The target was a VOC domain-containing protein.

Target sequence: MKNRVTGIGGLFFKSDDPKAAKEWYKKHLGFNTDDYGSTFWWQNKEGNDCSTQWSPFTKDTSYFEPSKKDFMFNYRVENLVELLAELEKEGVTIVGEMQEFEYGKFGWILDNEGNKIELWEPIDAAFK

Starting nanobody, numbered sequentially along the chain: EVQLVESGGGLVQAGGSLRLSCVASGITISDNTMAWYRQPPGNERDWVATILPWGIAYADSVKGRFTVSRDNAKNTLYLQMNSLEPEDTATYYCWDSINKIWGQGTLVTVSS

Co-folded model of the target and the binder:
Amino acid sequence: MKNRVTGIGGLFFKSDDPKAAKEWYKKHLGFNTDDYGSTFWWQNKEGNDCSTQWSPFTKDTSYFEPSKKDFMFNYRVENLVELLAELEKEGVTIVGEMQEFEYGKFGWILDNEGNKIELWEPIDAAFK
Amino acid sequence: EVQLVESGGGLVQAGGSLRLSCVASGITISDNTMAWYRQPPGNERDWVATILPWGIAYADSVKGRFTVSRDNAKNTLYLQMNSLEPEDTATYYCWDSINKIWGQGTLVTVSS
């Protein structure tokens, strides 16, 4: 497989006031916002519908732990089980256990700078 | 100890609405992935919906009729069920992905 990551699945960041941030982006950039942020739909090379989530979080969220950074990116992957096995062999730090749900599989890793990364094998239709 | 307690079930006519609650104790749910499942009489548990820290996913059979929400101040997960059909009759359970625990369930009966 030439590329392990197939796209960006999420852009998550800490905000002083997530509600105010969503209103600002809605007003000035035209985001279509809900309680969680904004969902951007796009098509991959095969013509399949794919989603990318933009979400502000409160500063005290634990979702980015153990990273101390104010952001976390979610990357879409084709086969998470295989990827996590290969990353572990390569010495990449795996955070917690892989979680599998009806809407996809999720895994977490740390990069070389301690940024937390969410890896997602998606079932996009569950989010429409 | 982590505990999930569902409530709000009951008897309702087809086309009606109910709101289920799941009160969590021993955990803070604001960043937890949590889910609703249901078990029709004599059948397996079926997935209904999941709330993630950044979104909500629904089973096809309930999309447009059911809505999940969460009240962080009350540490409570909700399932708003509208346009109920007899096929929605089931015991409804909430589930916490972190501790992998289930609530006791609340029975919903939808009559014709």
């Amino acid at each position: 497989m030439k590329n392990r990551v197939t796209g960006i699945g999420g852009l998550f960041f800490k905000s002083d006031d997530p509600k105010a941030a969503k209103e600002w982006y809605k007003k000035h950039l035209g985001f279509n916002t809900d309680d969680y942020g904004s969902t951007f739909w796009w098509q991959n090379k095969e013509g399949n519908d794919c989603s990318t989530q933009w979400s502000p979080f409160t500063k005290d969220t634990s979702y980015f732990e153990p990273s101390k950074k104010d952001f976390m990116f979610n990357y879409r992957v084709e086969n998470l089980v295989e990827l996590l096995a290969e990353l572990e062999k390569e010495g990449v730090t795996i955070v917690g256990e892989m979680q599998e749900f009806e809407y996809g599989k999720f895994g977490w890793i740390l990069d070389n700078e301690g940024n937390k990364i969410e890896l997602w094998e998606p079932i996009d239709a569950a989010f429409k | 100890e982590v505990q999930l307690v569902e409530s709000g079930g009951g008897l309702v006519q087809a086309g009606g609405s109910l709101r289920l609650s799941c009160v969590a104790s021993g955990i803070t749910i604001s960043d937890n992935t949590m889910a609703w499942y249901r078990q029709p009489p004599g059948n397996e548990r079926d997935w209904v919906a999941t709330i993630l820290p950044w979104g909500i996913a629904y089973a096809d059979s309930v999309k447009g009729r059911f809505t999940v929400s969460r009240d962080n101040a009350k540490n409570t997960l909700y399932l708003q069920m509208n346009s109920l059909e007899p096929e929605d009759t089931a015991t409804y359970y909430c589930w916490d992905s972190i501790n992998k625990i289930w609530g006791q369930g609340t029975l919903v009966t939808v009559s014709s």

All structures and binding effects described here were computed, not measured.

## Mutant 1

Gly55→Arg changed a binder CDR2 residue that only grazed target Tyr36. Predicted affinity held about level, and the starting design remained the current lead. The arginine lay against target Thr39 and Phe127 and hydrogen-bonded to Ser51, perhaps just repaying the cost of immobilizing a long side chain.

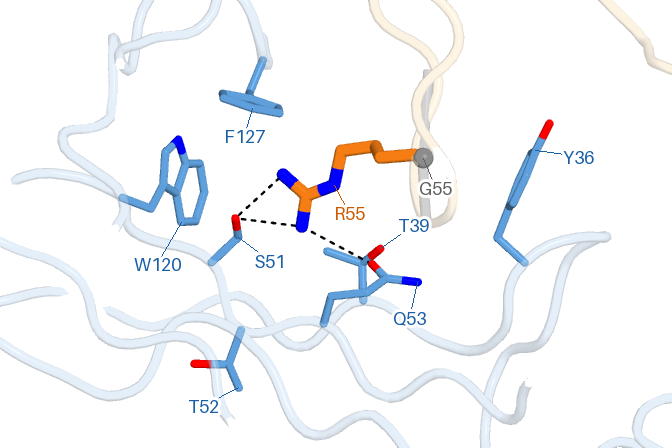
Gly55→Arg, with the old residue gray, the new one orange, and target residues including Thr39, Ser51 and Phe127 blue. These views use one predicted model apiece and draw its polar contacts as dashes; a bond that most other predictions lack is treated as absent in the text.

## Mutant 2

Trp54→Arg and Ile56→Phe both altered CDR2. The tryptophan sat among target Phe12, Gln53, Tyr63, Phe106, Trp120 and Phe127, hydrogen-bonding to Tyr63 and Glu118, while the isoleucine touched target Tyr36. The predicted loss was large. No reliable pose emerged; a charge in that aromatic pocket was a plausible cause, though the edits were not separated.

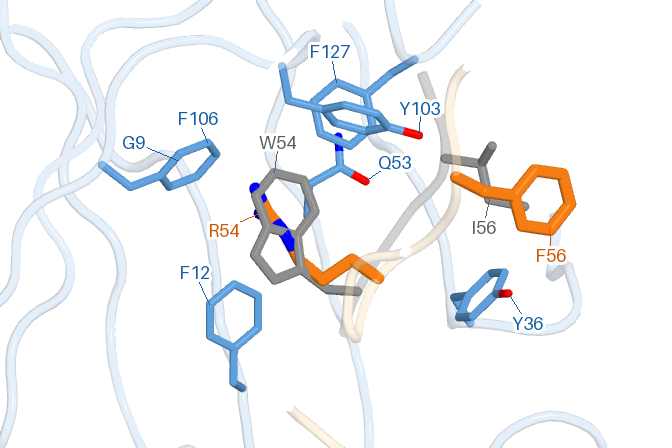
Trp54→Arg and Ile56→Phe near target Phe12, Tyr36 and Phe106.

## Mutant 3

Asp31→Ser replaced a CDR1 residue hydrogen-bonded to target Thr61, and Trp54→Phe shrank the ring in the aromatic pocket. This mutant came out far behind in the prediction and could not be placed with confidence. Phenylalanine lacks tryptophan's size and hydrogen-bond donor, but the serine may also have contributed.

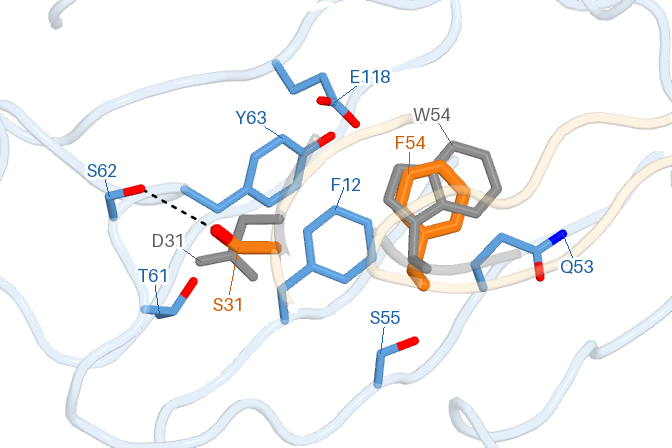
Trp54→Phe and Asp31→Ser near target Phe12, Thr61 and Glu118.

## Mutant 4

Thr50→Ser removed a methyl group from a CDR2 residue resting on target Tyr103. Predicted affinity rose, making this the current lead. Serine kept the contact, and the binder's framework Trp47 now reached Tyr103 too, suggesting that the smaller residue let the tyrosine settle closer.

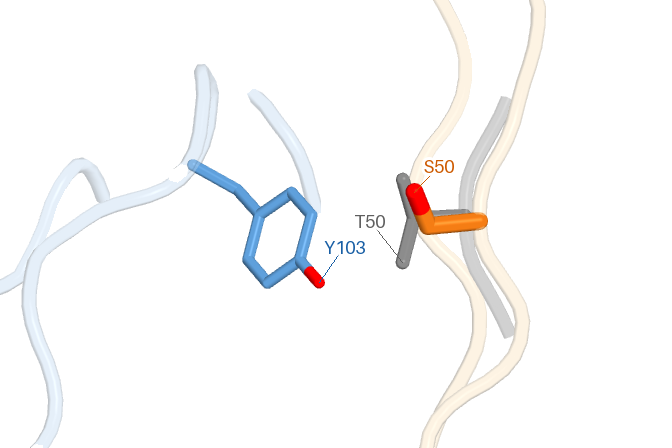
Thr50→Ser beside target Tyr103.

## Mutant 5

Thr33→Ile made a CDR1 contact with target Phe101 more hydrophobic. The result was a predicted loss. Isoleucine still touched only Phe101, so the contacts did not explain the decline.

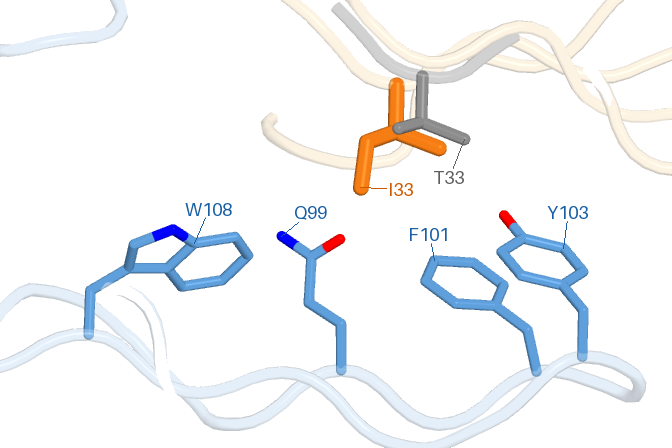
Thr33→Ile near target Phe101, Tyr103 and Trp108.

## Mutant 6

Ser50→Asp put a charge on the CDR2 residue adjoining target Tyr103. Predicted affinity fell sharply. Aspartate still touched the tyrosine, but binder Trp47 no longer did, Ala57 left target Phe127, and Tyr58 lost its backbone hydrogen bond to target Ala126. A poorly solvated carboxylate probably unsettled this stretch.

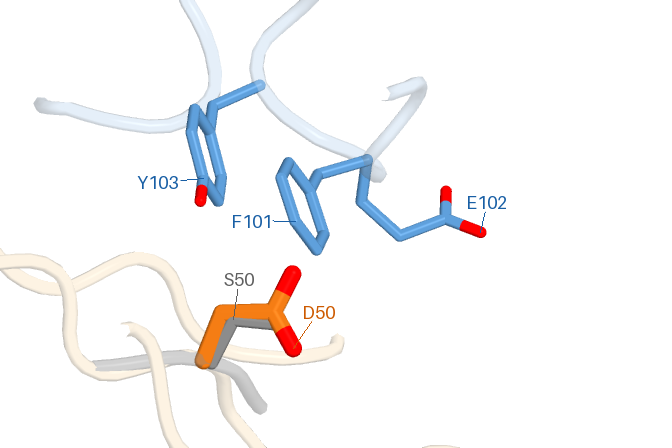
Ser50→Asp beside target Phe101, Glu102 and Tyr103.

## Mutant 7

Ser50→Arg in CDR2 and Ser97→Leu in CDR3 enlarged residues touching target Tyr103 and Phe101, respectively. Together they brought a large predicted loss, with no dependable pose. Crowding at position 50 would fit the preference for serine over threonine, although leucine's share was unknown.

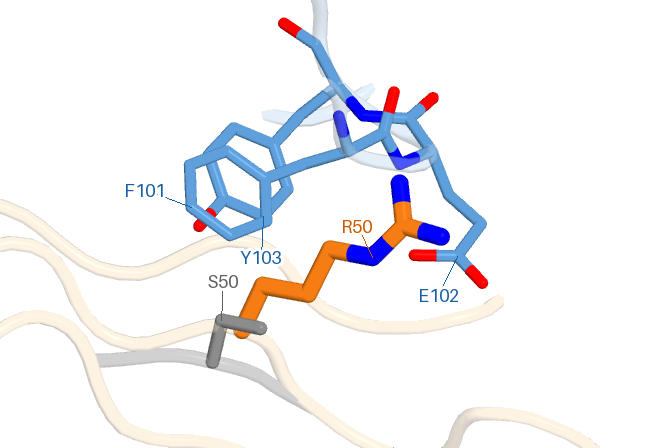
Ser50→Arg, laid onto the earlier pose, beside target Phe101, Glu102 and Tyr103.

## Mutant 8

Thr33→Phe changed the CDR1 contact with target Phe101, and Ile56→Lys changed a CDR2 contact with target Tyr36. The pair came out ahead in the prediction and joined Ser50 in the current lead.

Phe33 spanned target Tyr63, Phe101 and Trp108, while Lys56 retained Tyr36 and formed a salt bridge with target Asp35. Binder Lys100 gained a hydrogen bond to target Gln99, though Trp47 parted from target Tyr103. The ring reached aromatic neighbors that isoleucine had not, a likely advantage, but either edit could have helped.

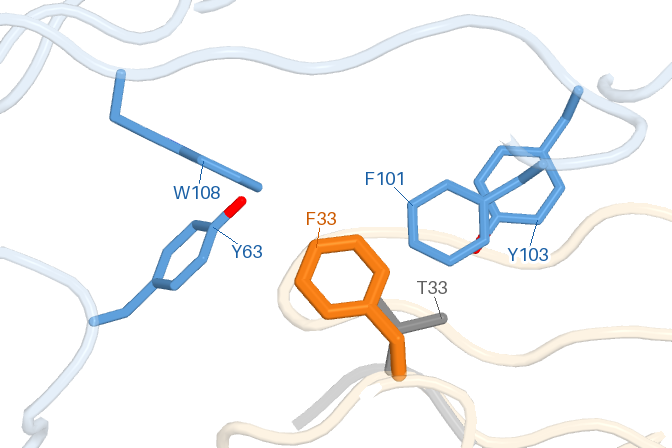
Thr33→Phe among target Tyr63, Phe101, Tyr103 and Trp108.

## Mutant 9

Leu52→Trp enlarged a CDR2 residue nestled against target Tyr103, Phe106 and Phe127. Predicted affinity fell. Tryptophan missed Phe106, and the binder lost its Asp35 salt bridge and Ala126 backbone bond with the target, despite a new bond from Lys63 to the backbone of target Lys128. The bulky ring probably displaced the loop.

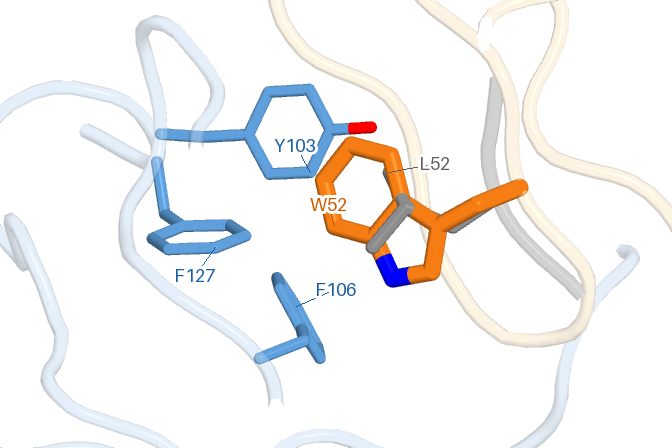
Leu52→Trp near target Tyr103, Phe106 and Phe127.

## Mutant 10

Asp31→Tyr replaced a CDR1 residue now hydrogen-bonded to target Thr61 and Ser62, while Gly55→Ala added a methyl near target Tyr36. A predicted loss followed. Tyrosine met target Phe57 and Thr61 and bonded to the Thr58 backbone, and alanine touched target Phe127. These contacts apparently did not compensate for losing aspartate's hydrogen bonds and binder Lys56's salt bridge.

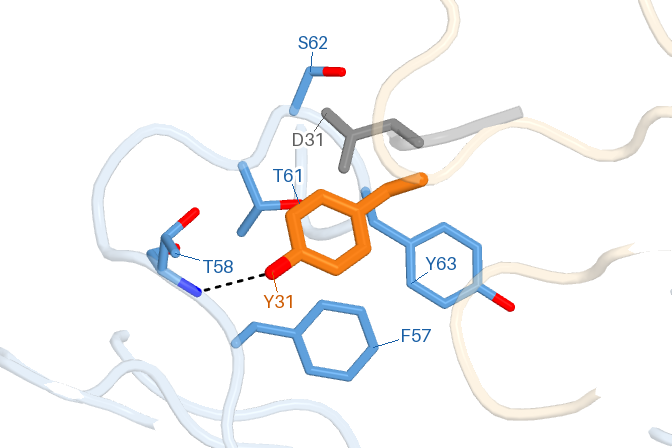
Asp31→Tyr near target Phe57, Thr58, Thr61 and Ser62.

## Mutant 11

Phe33→Trp enlarged the CDR1 ring against target Tyr63, Phe101 and Trp108, and Pro53→Arg replaced a CDR2 contact with target Phe57 and Tyr63. The prediction put this mutant far behind, without a credible pose. Excess bulk, buried charge or the loss of proline's rigidity could each have been responsible.

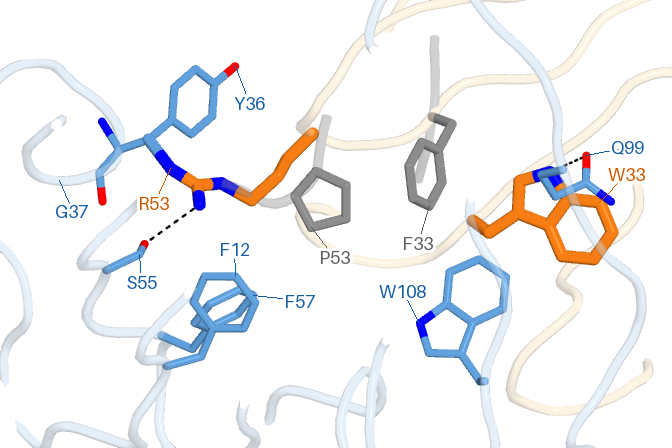
Pro53→Arg and Phe33→Trp near target Phe12, Phe57 and Trp108.

## Mutant 12

Tyr58→Lys altered a CDR2 residue joined to target Ala126 by a backbone-to-backbone hydrogen bond. Predicted affinity was essentially unchanged, so the current lead stood. The bond survived, suggesting that it did not need the ring. Elsewhere, binder Trp47 and Arg70 picked up target Tyr103 and Tyr36, respectively, while Lys56 lost its salt bridge.

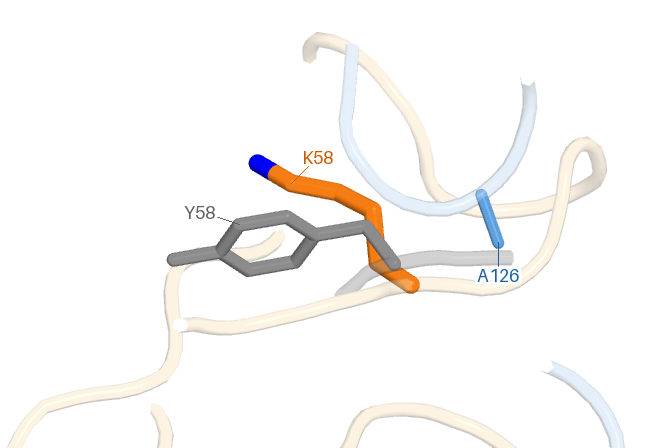
Tyr58→Lys beside target Ala126.

## Mutant 13

Trp54→Arg, this time alone, replaced the CDR2 ring that filled the aromatic pocket and bonded to target Glu118. Predicted affinity fell steeply, and no trustworthy pose remained. Even with a glutamate nearby, a flexible cation apparently could not substitute for the broad indole surface.

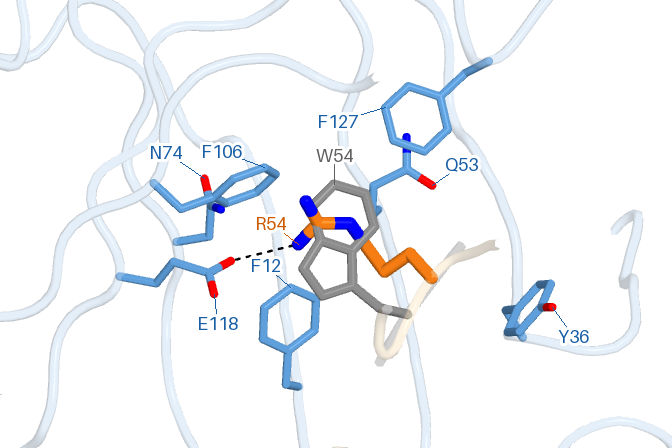
Trp54→Arg near target Phe12, Phe106, Glu118 and Phe127.

## Mutant 14

Ile51→Asn changed a CDR2 contact with target Tyr36, and Tyr58→Gly removed the side chain from the backbone partner of target Ala126. This gave a predicted gain, and both edits entered the current lead.

Asn51 stayed against Tyr36 and added a hydrogen bond to it, while Gly58 kept the backbone bond. Binder Trp54 gained a backbone hydrogen bond to target Ser55, and Trp47 and Arg70 met target Tyr103 and Tyr36. The binder's Lys56 salt bridge and Lys100 hydrogen bond disappeared. The polar contact, glycine's flexibility or both may have seated the loop better.

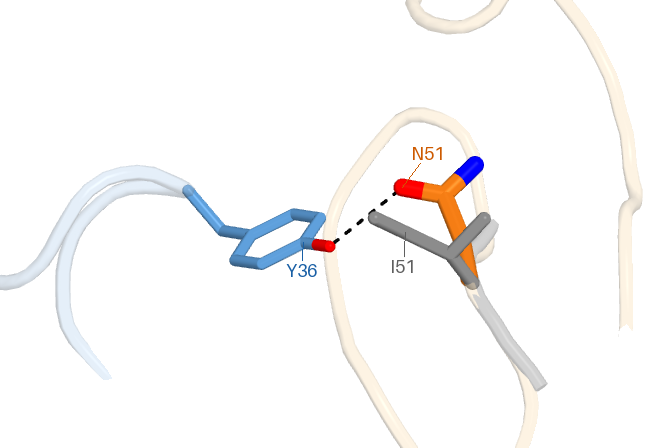
Ile51→Asn beside target Tyr36.

## Mutant 15

Asp31→Ile replaced the CDR1 hydrogen-bond partner of target Thr61 and Ser62, and Lys100→Glu reversed a CDR3 charge that only brushed target Gln99. The mutant came out behind in the prediction. Isoleucine touched target Tyr63 instead, glutamate found no lasting partner, and binder Ile98 left Gln99. As in mutant 10, losing aspartate's bonds was a plausible but unisolated cause.

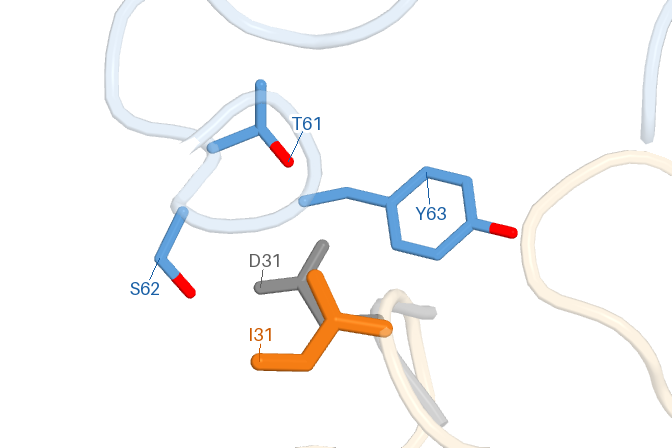
Asp31→Ile near target Thr61, Ser62 and Tyr63.

## Mutant 16

Trp54→Val shrank CDR2's pocket-filling residue, while Gly55→Leu enlarged its neighbor near target Tyr36. A large predicted loss resulted. The pose shifted, with valine touching only target Phe106 and Trp120, and leucine also meeting Phe106. Binder Phe33 lost target Phe101 and Tyr103, and Tyr37 lost its bond to target Glu102. Two aliphatic residues seemingly could not replace one indole.

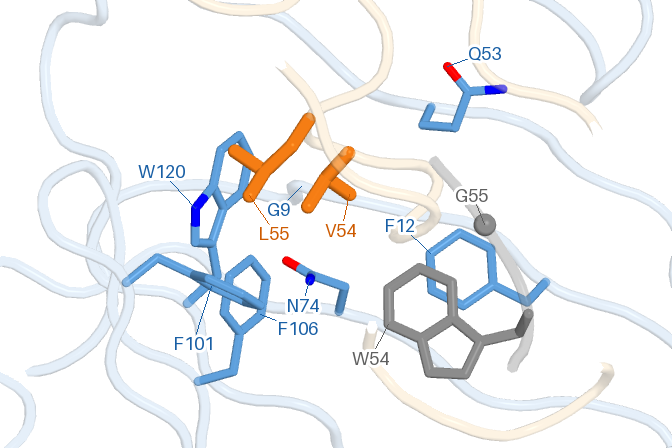
Trp54→Val and Gly55→Leu near target Phe106 and Trp120, with the old binder laid onto the new pose.

## Mutant 17

Trp54→Asn put a small amide in place of the ring lodged in the aromatic pocket. Predicted affinity fell far below that of the current lead. Asparagine retained only target Phe12, Phe57 and the backbone bond to Ser55, probably leaving much of the pocket empty.

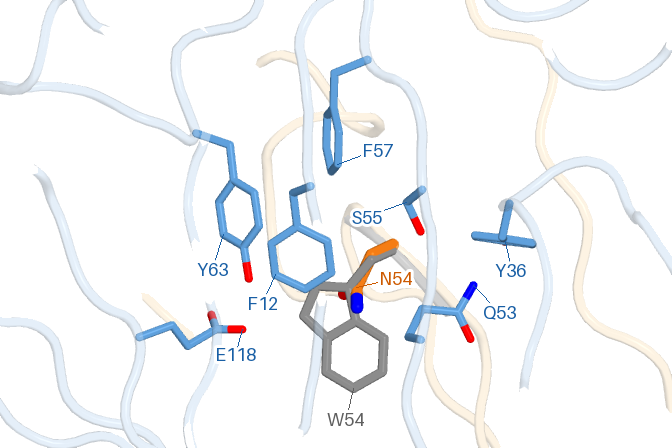
Trp54→Asn near target Phe12, Ser55, Phe57 and Glu118.

## Mutant 18

Phe33→Thr reverted the CDR1 residue that now touched target Tyr63, Phe101, Tyr103, Phe106 and Trp108. The predicted loss was large. Threonine reached only Phe101, so this single edit supported an important role for the ring introduced in mutant 8.

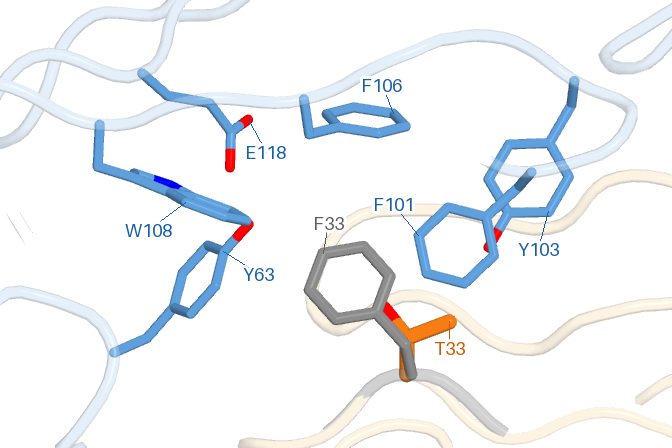
Phe33→Thr among target Tyr63, Phe101, Tyr103, Phe106 and Trp108.

## Mutant 19

Leu52→Pro changed the CDR2 contact with target Tyr103, Phe106 and Phe127, and Gly58→Arg altered the backbone partner of target Ala126. Predicted affinity fell. Proline kept only Tyr103, and binder Trp54 lost target Trp120. Arginine added hydrogen bonds to the target backbone at Ala125 and Lys128, apparently too little to offset the reduced packing.

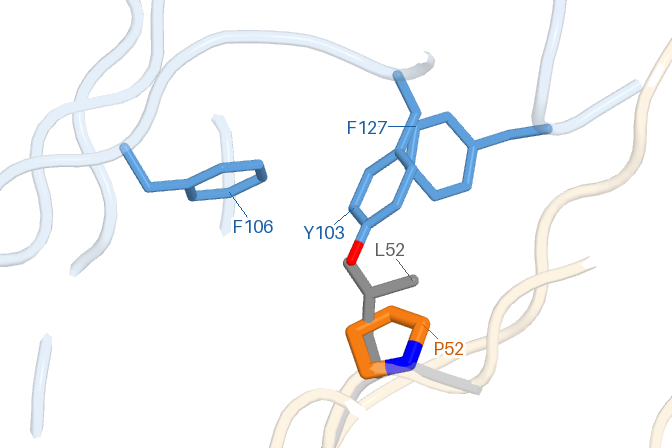
Leu52→Pro near target Tyr103, Phe106 and Phe127.

## The resulting design

Mutant 14 was the best overall, far ahead of the start in the prediction and with a confidently modelled interface. It carried Thr33→Phe, Thr50→Ser, Ile51→Asn, Ile56→Lys and Tyr58→Gly.

Final sequence: EVQLVESGGGLVQAGGSLRLSCVASGITISDNFMAWYRQPPGNERDWVASNLPWGKAGADSVKGRFTVSRDNAKNTLYLQMNSLEPEDTATYYCWDSINKIWGQGTLVTVSS

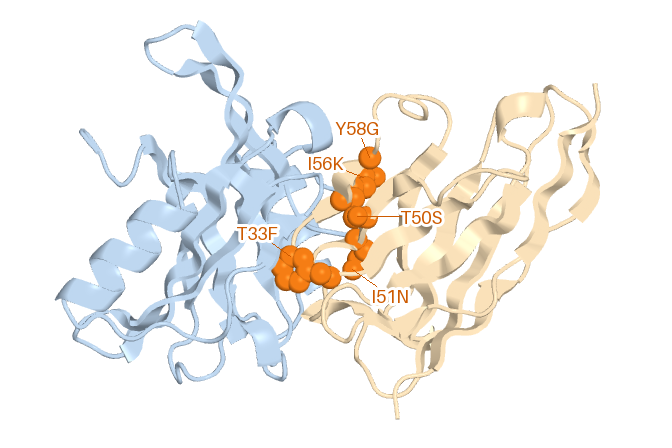
The final complex, with the target pale blue, the binder pale orange and the changed side chains as orange spheres.

## What the predictions favored

The predictions favored two aromatic anchors on the binder: Trp54 in the pocket lined by target Phe12, Tyr63, Phe106, Trp120 and Phe127, and Phe33 against the neighboring cluster around target Phe101 and Trp108. Every mutant lacking Trp54 suffered a large predicted loss.

Around these anchors, the preferred binder had compact hydrophobic residues at Leu52 and Pro53 and a small, neutral Ser50. Its hydrogen bonds included Asp31 to target Thr61 and Ser62, Asn51 to target Tyr36, and framework Tyr37 to target Glu102. Position 58 held target Ala126 through its backbone with several different side chains, and the Lys56 salt bridge appeared dispensable. The separate contributions of Asn51, Lys56 and Gly58 remained unresolved.

The predictions argued against replacing Trp54, putting a charge at position 50, placing a bulky ring at 52, or using threonine or isoleucine at 33. Hydrophobic replacements for Asp31 and arginine at 53 also looked unfavorable, though only in paired edits.